# Antibody Fv variants against a bacterial Lrp/AsnC family regulator

The surface covered by this antibody Fv centred on a helical stretch of a bacterial Lrp/AsnC family transcriptional regulator and extended over the neighbouring loops and strands. It presented a mixture of charged, polar and hydrophobic side chains.

Target sequence: MYRAYILMETLGGKSGEVVRALREISGITVADVVTGPYDVIAVAQGPDQRAIGMLVLNQVRRIPGISKTMTCLAVDS

Starting Fv: VH: QVQLVQSGAEVKKPGASVKVSCKGSGYTFIDYVMHWVRQAPGQRLEWIGEIFPLYLNIKYNQKFKGRVTLTVDISASTAYMELSSLRSEDTAVYYCARHEADGEIFFLDIWGQGTLVTVSS VL: DVVMTQSPLSLPVTPGEPASISCRSSQSLVDQDGLNQLNWYLQKPGQSPQLLIYGASNRASGVPDRFSGSGSGTDFTLKISRVEAEDVGVYYCMQIWGLQGTFGQGTKVEIK

The predicted pose of the binder on its target:
Amino acid sequence: MYRAYILMETLGGKSGEVVRALREISGITVADVVTGPYDVIAVAQGPDQRAIGMLVLNQVRRIPGISKTMTCLAVDS
Amino acid sequence: QVQLVQSGAEVKKPGASVKVSCKGSGYTFIDYVMHWVRQAPGQRLEWIGEIFPLYLNIKYNQKFKGRVTLTVDISASTAYMELSSLRSEDTAVYYCARHEADGEIFFLDIWGQGTLVTVSS
Amino acid sequence: DVVMTQSPLSLPVTPGEPASISCRSSQSLVDQDGLNQLNWYLQKPGQSPQLLIYGASNRASGVPDRFSGSGSGTDFTLKISRVEAEDVGVYYCMQIWGLQGTFGQGTKVEIK
Repeated sequence: MYRAYILMETLGGKSGEVVRALREISGITVADVVTGPYDVIAVAQGPDQRAIGMLVLNQVRRIPGISKTMTCLAVDS
Repeated sequence: QVQLVQSGAEVKKPGASVKVSCKGSGYTFIDYVMHWVRQAPGQRLEWIGEIFPLYLNIKYNQKFKGRVTLTVDISASTAYMELSSLRSEDTAVYYCARHEADGEIFFLDIWGQGTLVTVSS
Repeated sequence: DVVMTQSPLSLPVTPGEPASISCRSSQSLVDQDGLNQLNWYLQKPGQSPQLLIYGASNRASGVPDRFSGSGSGTDFTLKISRVEAEDVGVYYCMQIWGLQGTFGQGTKVEIK
């Protein structure tokens, strides 16, 4: 299984709503509000990079309140 | 070549259920979201919902009030749309359509031939 | 829901003349990368819908150059530079970027 870390900036006051929406998505294993330069980090998993890419495009990016998304594939685990 | 082939026309009575199938071929079925769309006679296209076969993430049009169920049989590369408690206004052609992407832009690239469902007493 | 409003709803045209179809969305269709998540479909008489334009302006494979799309945000336009007899049918704008997919009402293009 491939893993990816999805780093997100959210619109002001929206991080909680975004995390709750992320936690409802099958294929998202972790979603947390975090400190630092990003507001939310999620972990996605899938059988290949295309599956993770489609999950991000179809499910994650459509959540209202996300202003930026960066997907980082895990290369060693 | 990519194809979506749907089950044949159905005639149902009010209150019954119908289950329409959509078999995908020529591509890796589990990697593509499948959409369902209907068109009543003389009306616009109406989105019913979508299912991602790999993850089983499902979205429904709320207008159907829980009457629609989307499922897949991955081993058969087939998606199903079941609509229950049928009414005469559910008479329509029902389509399946494949969700594709070009970079970050997504769209419905391949459509099934449509399945006429007629609900009459 | 994102409401999609097309105008005109009926568009009789003379062959060889241009046609223009407007689509307005009730919410912006611009994603995080500045891309417009708006698509156009054609449903010819007796056929399934077929993709014409994706991302507001990109022609799908096999679509003639006479079709072009433009617009951004909430206002989008499909243009046919010279209408041919094979272009008759109902044109729909559609989005699947929101929580629920939605179509415009359709614009029926026919030869007068």

All interfaces were generated by modelling, and the effects on binding were predicted from them rather than measured. Binder residues carry H: or L: for the heavy or light chain, while unprefixed residues belong to the target; numbering is sequential along each chain. Each candidate was built on and compared with the parent sequence, the best design up to that point.

## 1. H:L54D/H:Y55R

With H:L54D/H:Y55R in place, the binder was predicted to fall far short of the parent sequence. In CDR-H2, H:L54 had rested against P47, while H:Y55 had lain among S26, G27, Q45, A51 and L55, with backbone-mediated hydrogen bonds to S26 and Q45. Neither replacement held a stable contact, and the pose shifted. Charged side chains probably suited this largely uncharged patch poorly.

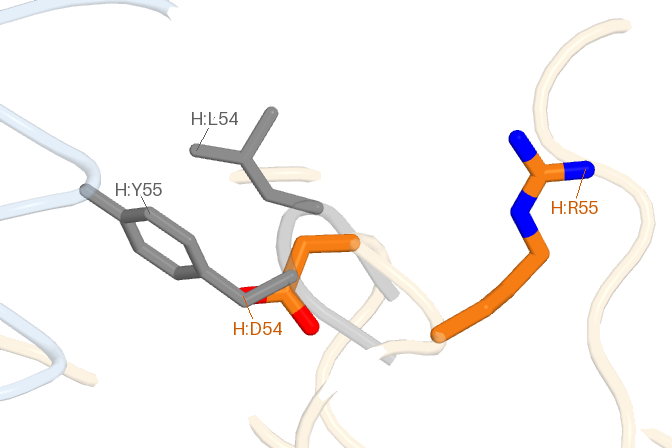
H:L54D/H:Y55R is shown with the old binder laid onto the new pose, old side chains gray and new ones orange; target residues, blue in close-ups, are too distant to appear. Dashes in these pictures mark polar contacts in a single prediction; the text goes by what most predictions agree on, which may be fewer bonds.

## 2. L:W97E/L:G98W

For this binder, L:W97E/L:G98W was computed to be roughly binding-neutral, and the parent sequence stayed. The original CDR-L3 residues had hydrogen-bonded to R62 through backbone atoms, whereas their replacements only grazed it. New packing of H:L54 on A51 and L:Q32 on K68 may have offset the loss.

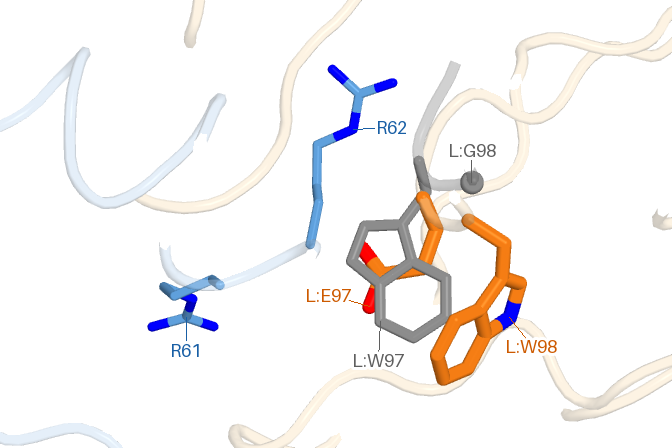
L:W97E/L:G98W is shown beside R61 and R62.

## 3. H:E50Q/L:D33Q

If H:E50Q/L:D33Q was made, binding was expected to be poorer, so the pair was dropped. H:E50 had formed a salt bridge with R62 and a hydrogen bond to N58, and L:D33 had paired with R61. The glutamines merely brushed N58 and R61, respectively. Because an amide is polar but neutral, charge probably mattered at one or both positions.

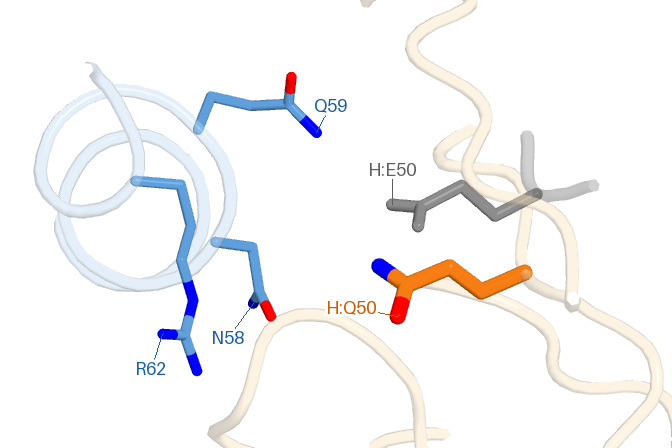
H:E50Q is shown with N58, Q59 and R62.

## 4. H:L54I/L:Q32N

H:L54I/L:Q32N was unfavorable for predicted binding and was not kept. H:I54 touched P47 as the leucine had. The shorter L:N32 gave up a hydrogen bond to the R61 backbone and packing on R61 and S67, settling instead against I66 and bonding to its backbone. H:H99 also lost contact with N58. These changes did not reveal which mutation was responsible.

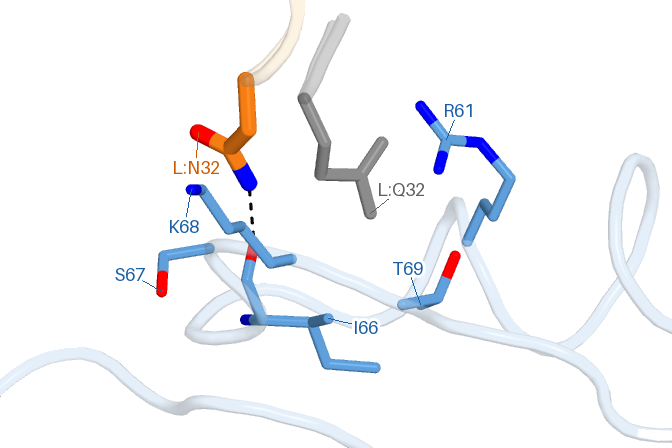
L:Q32N appears with R61 and the stretch from I66 to T69.

## 5. H:L54K/H:N57P

With H:L54K/H:N57P in place, the modelled binder greatly underperformed the parent sequence, which was retained. H:L54 had contacted P47, and H:N57 had sat against S26 and Q59, hydrogen-bonding to the S26 backbone. The candidate could not be placed reliably on the target, leaving its contacts unknown. Proline may have distorted CDR-H2, and lysine may have fitted a nonpolar contact badly.

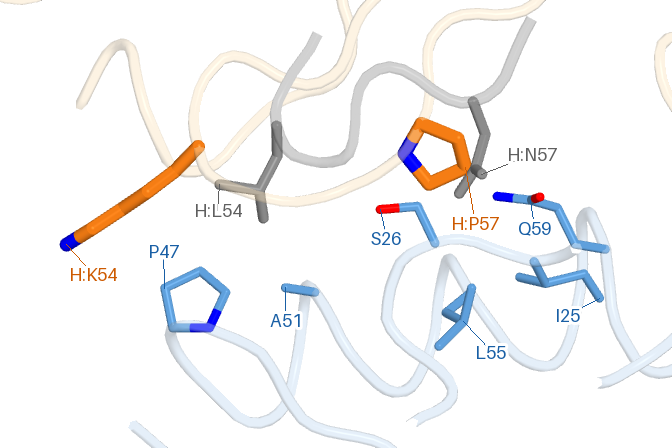
H:L54K/H:N57P is drawn with I25, S26, P47, A51, L55 and Q59.

## 6. H:F52L/L:L99P

For this binder, H:F52L/L:L99P made little difference to predicted binding and was not adopted. H:F52 had spanned M54 and L55, whereas the smaller leucine reached only L55. L:L99 had been at the fringe of R62 and P64, and proline remained marginal to R62. A smaller hydrophobic residue at H:52 seemed tolerable, perhaps helped by new packing of L:W97 against R61.

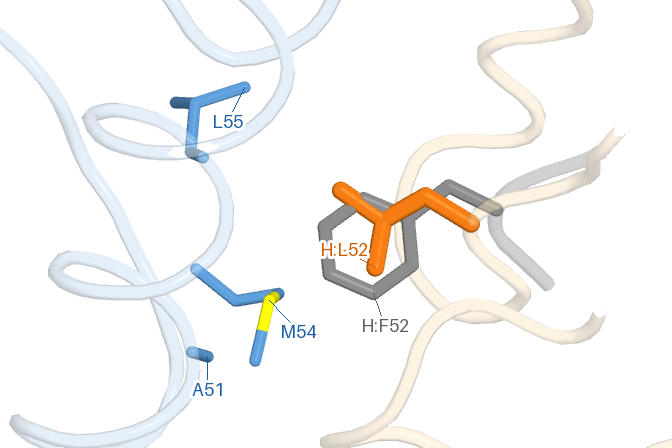
H:F52L is shown near A51, M54 and L55.

## 7. H:H99Q/L:W97Y

Once H:H99Q/L:W97Y was made, binding was expected to be better, and this candidate became the parent sequence. In CDR-H3, H:H99 had leaned on M54 and N58; glutamine instead lay against R62 and hydrogen-bonded to it. At L:97, a backbone hydrogen bond to R62 gave way to tyrosine packing on R62 and P64.

Elsewhere, H:D31 left the like-charged D48 for a salt bridge with R50, while H:Y32 lost its hold on R50. Closer packing around R62 and relief of repulsion could both have contributed, but neither mutation was tested alone.

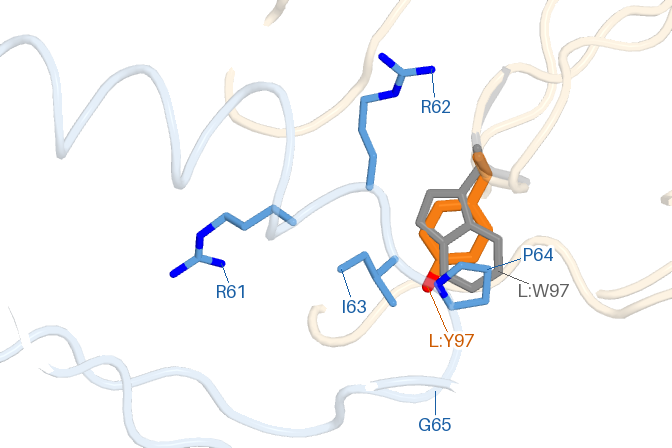
L:W97Y is shown with R61 through G65, the old binder laid onto the new pose.

## 8. H:N57H/H:E104Q

H:N57H/H:E104Q was computed to be strongly unfavorable for binding and was discarded. Histidine preserved the asparagine's contacts with I25, S26 and Q59 and added hydrogen bonds to S26 and Q59. H:Q104 still lay against R61, but a hydrogen bond replaced the glutamate's salt bridge. The missing charge was one plausible cause; another was disturbance of CDR-H2, where H:Y55 lost its backbone hydrogen bond to S26.

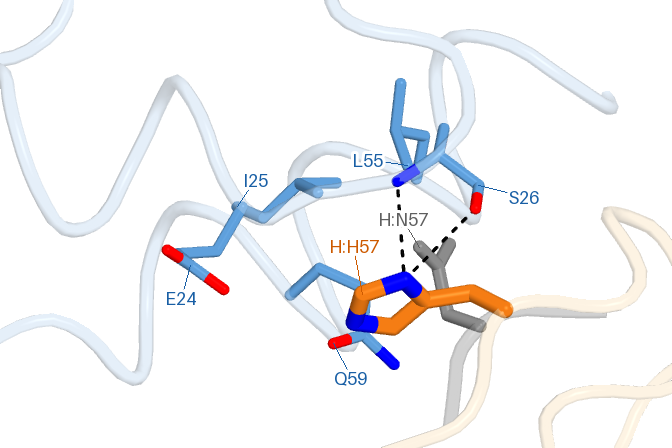
H:N57H appears with E24, I25, S26, L55 and Q59.

## 9. H:N57L/H:E104D

With H:N57L/H:E104D in place, the binder appeared in the model to bind far more weakly than the parent sequence, which stood. Leucine still touched I25, S26 and Q59, but its side chain could not hydrogen-bond to the S26 backbone. H:D104 kept the negative charge yet lost contact with R61, suggesting that aspartate was too short. Either loss could have been costly.

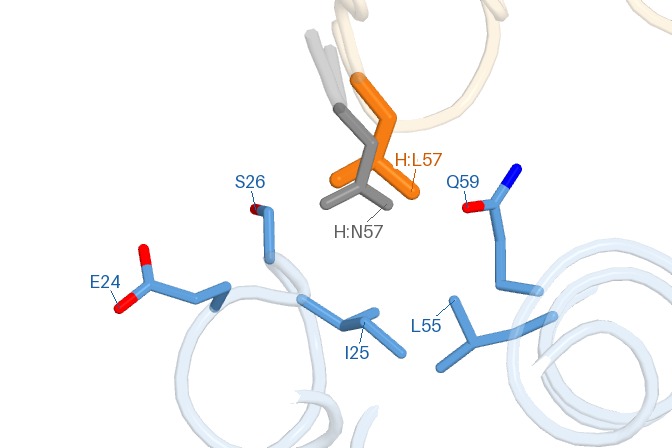
H:N57L is drawn among E24, I25, S26, L55 and Q59.

## 10. H:L54I/H:N57S

For this binder, H:L54I/H:N57S was predicted to hinder binding severely and was set aside. H:L54 had packed against A51 and M54, which isoleucine only skimmed. H:S57 hydrogen-bonded to Q59 but lacked the asparagine's packing and its bond to the S26 backbone. H:V33 and H:F52 also came away from N58, so the heavy chain's fit had probably loosened beyond the mutated positions.

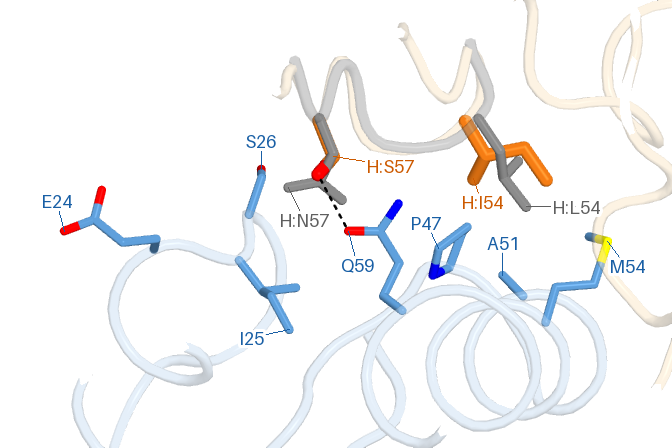
H:L54I/H:N57S is shown with I25, S26, P47, A51, M54 and Q59.

## 11. H:Y55R/H:Q99Y

If H:Y55R/H:Q99Y was made, binding was expected to be much poorer, and the parent sequence remained. H:Y55 had nestled against G27, A51 and L55, with backbone-mediated hydrogen bonds to S26, Q45 and A51, while H:Q99 had engaged R62. No trustworthy pose emerged to explain the result. Losing the H:Y55 ring was a plausible cause, as in candidate 1, although crowding by H:Y99 could not be excluded.

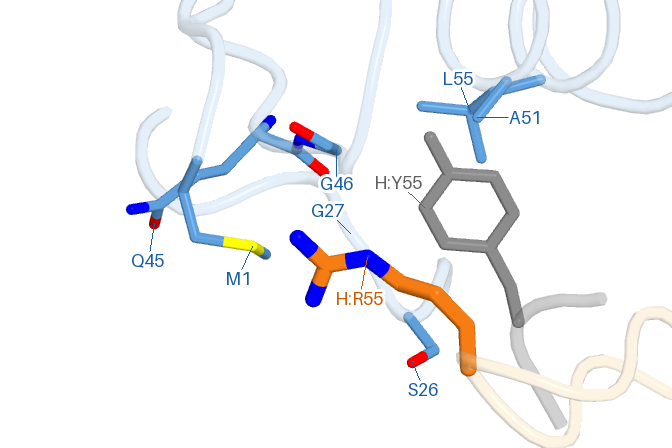
H:Y55R appears with S26, G27, Q45, G46, A51 and L55.

## 12. H:L54F/H:K59R

H:L54F/H:K59R was about neutral for modelled binding and was not carried forward. Phenylalanine kept the leucine's contacts with A51 and M54 and also reached P47. H:R59 gained a hydrogen bond to the Q59 backbone but, like lysine, held a positive charge near R62. Lost packing of H:V33 and H:F52 on N58 may have cancelled the gains.

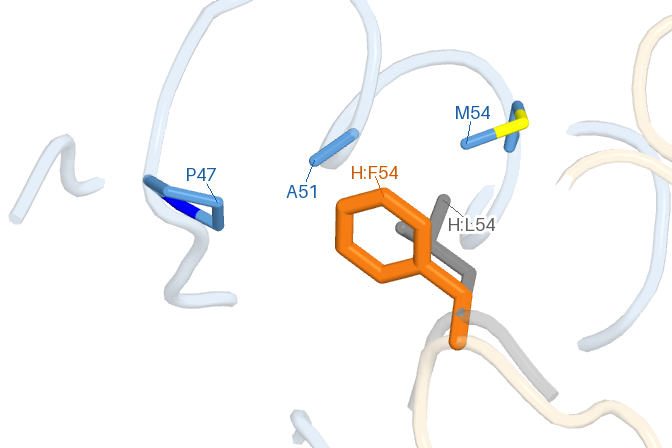
H:L54F is shown beside P47, A51 and M54.

## 13. H:Y32H/H:F106L

With H:Y32H/H:F106L in place, the binder was predicted to outbind the parent sequence and replaced it. Neither tyrosine nor histidine at H:32 made a persistent target contact, and H:L106 lay against L57 and R62 just as phenylalanine had. L:Q32 gained packing on R61, while H:Q99 lost its hydrogen bond to R62. The contacts offered no clear explanation for the improvement.

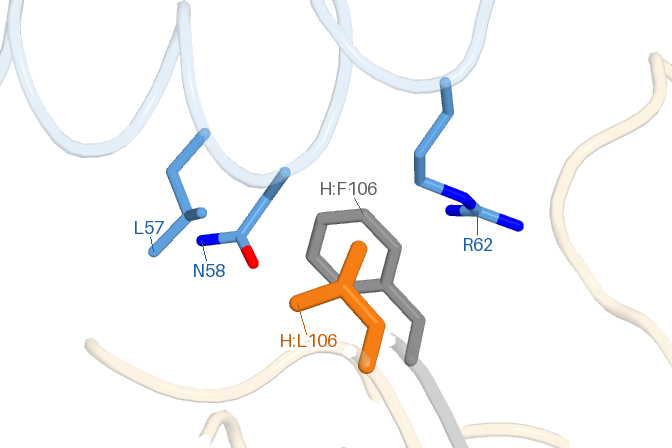
H:F106L is drawn with L57, N58 and R62.

## 14. H:Q99L/L:Q32D

For this binder, H:Q99L/L:Q32D left computed binding about level, and the parent sequence was kept. Leucine at H:99 exchanged a hydrogen bond to N58 for packing on the same residue. L:Q32 had touched R61, I66, S67 and K68 and hydrogen-bonded to T69. Aspartate retained the K68 contact and formed a salt bridge with R61, which may have compensated for its shorter reach.

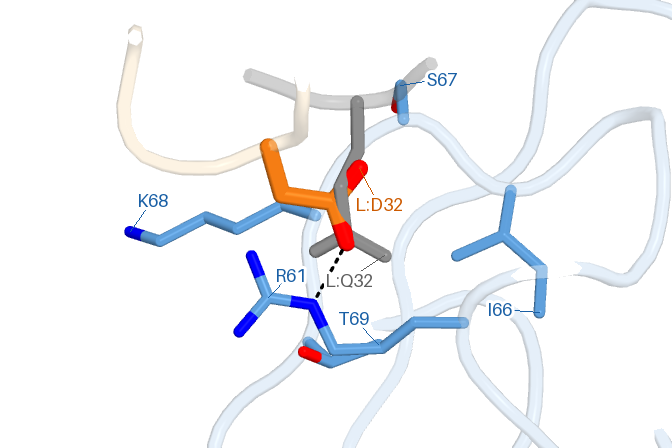
L:Q32D is shown with R61, I66, S67, K68 and T69.

## 15. L:Q32M/L:Y97H

If L:Q32M/L:Y97H was made, binding was expected to be comparable, so the parent sequence was unchanged. Methionine lay along R61, I66, K68 and T69 without the glutamine's hydrogen bonds. L:H97 scarcely reached R62, whereas tyrosine had covered R62 and P64. Its neighbours possibly made up the difference, as L:G98 gained a backbone hydrogen bond to R62 and L:L99 met P64.

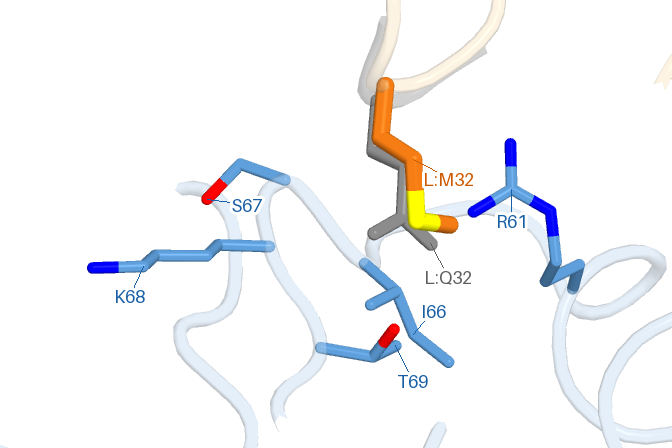
L:Q32M appears alongside R61 and I66 through T69.

## 16. H:D31W/L:Y97W

H:D31W/L:Y97W was favorable for predicted binding, and both mutations were kept. H:D31 had formed a salt bridge with R50 and touched M54; tryptophan instead spread across R50, A51 and M54. Restoring tryptophan at L:97 moved its packing from R62 and P64 to R61 and R62, while L:L99 took up P64. Indole rings pack well against arginine and methionine, which may have outweighed the lost salt bridge, though neither mutation could be credited alone.

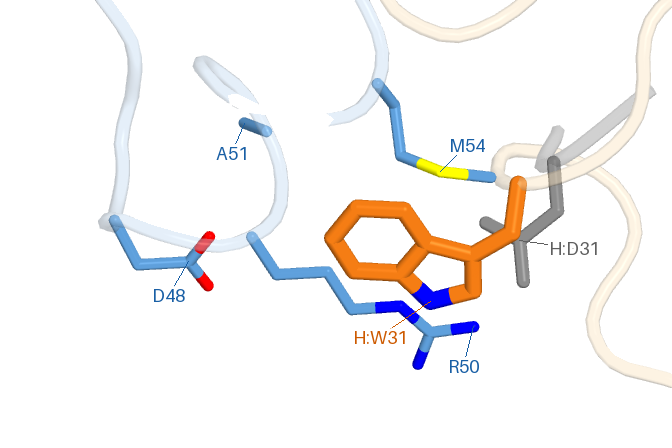
H:D31W is shown with D48, R50, A51 and M54.

## The resulting design and the target's preferences

Candidate 16 was the best overall and was predicted to bind far better than the starting Fv, with a confidently modelled interface. Its net mutations were H:D31W/H:Y32H/H:H99Q/H:F106L.

Final Fv: VH: QVQLVQSGAEVKKPGASVKVSCKGSGYTFIWHVMHWVRQAPGQRLEWIGEIFPLYLNIKYNQKFKGRVTLTVDISASTAYMELSSLRSEDTAVYYCARQEADGEILFLDIWGQGTLVTVSS VL: DVVMTQSPLSLPVTPGEPASISCRSSQSLVDQDGLNQLNWYLQKPGQSPQLLIYGASNRASGVPDRFSGSGSGTDFTLKISRVEAEDVGVYYCMQIWGLQGTFGQGTKVEIK

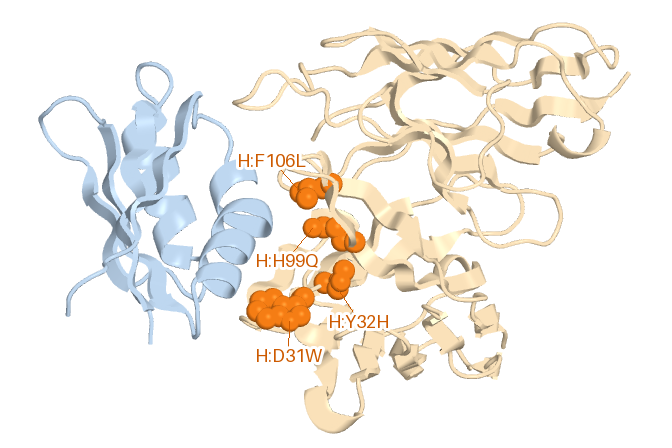
The final complex is shown with the target pale blue, the binder pale orange and the side chains that differ from the start as orange spheres.

Because every candidate carried paired mutations, preferences at single positions remained inferences. Around R61 and R62, the predictions favored acidic partners: H:E50 for R62, L:D31 and L:D33 for R61, and a full-length glutamate at H:104. H:L106 and L:W97 supplied packing beside these charges.

On the helix and adjoining loop, they favored tryptophan at H:31 over R50, A51 and M54, leucine or phenylalanine at H:52 and H:54, tyrosine at H:55, and asparagine at H:57. The last two combined close packing with hydrogen bonds to the target backbone. H:99 accepted glutamine or leucine beside N58, and L:32 and L:97 tolerated several chemistries, although L:Q32N belonged to a poorer candidate.

The predictions argued against neutralizing the acids facing R61 and R62, shortening H:E104, putting charge at H:54 or H:55, using isoleucine at H:54, or replacing H:N57. Overall, they favored acids around the target's adjacent arginines and an uncharged, closely packed CDR-H2 tip between its helix and the S26 loop.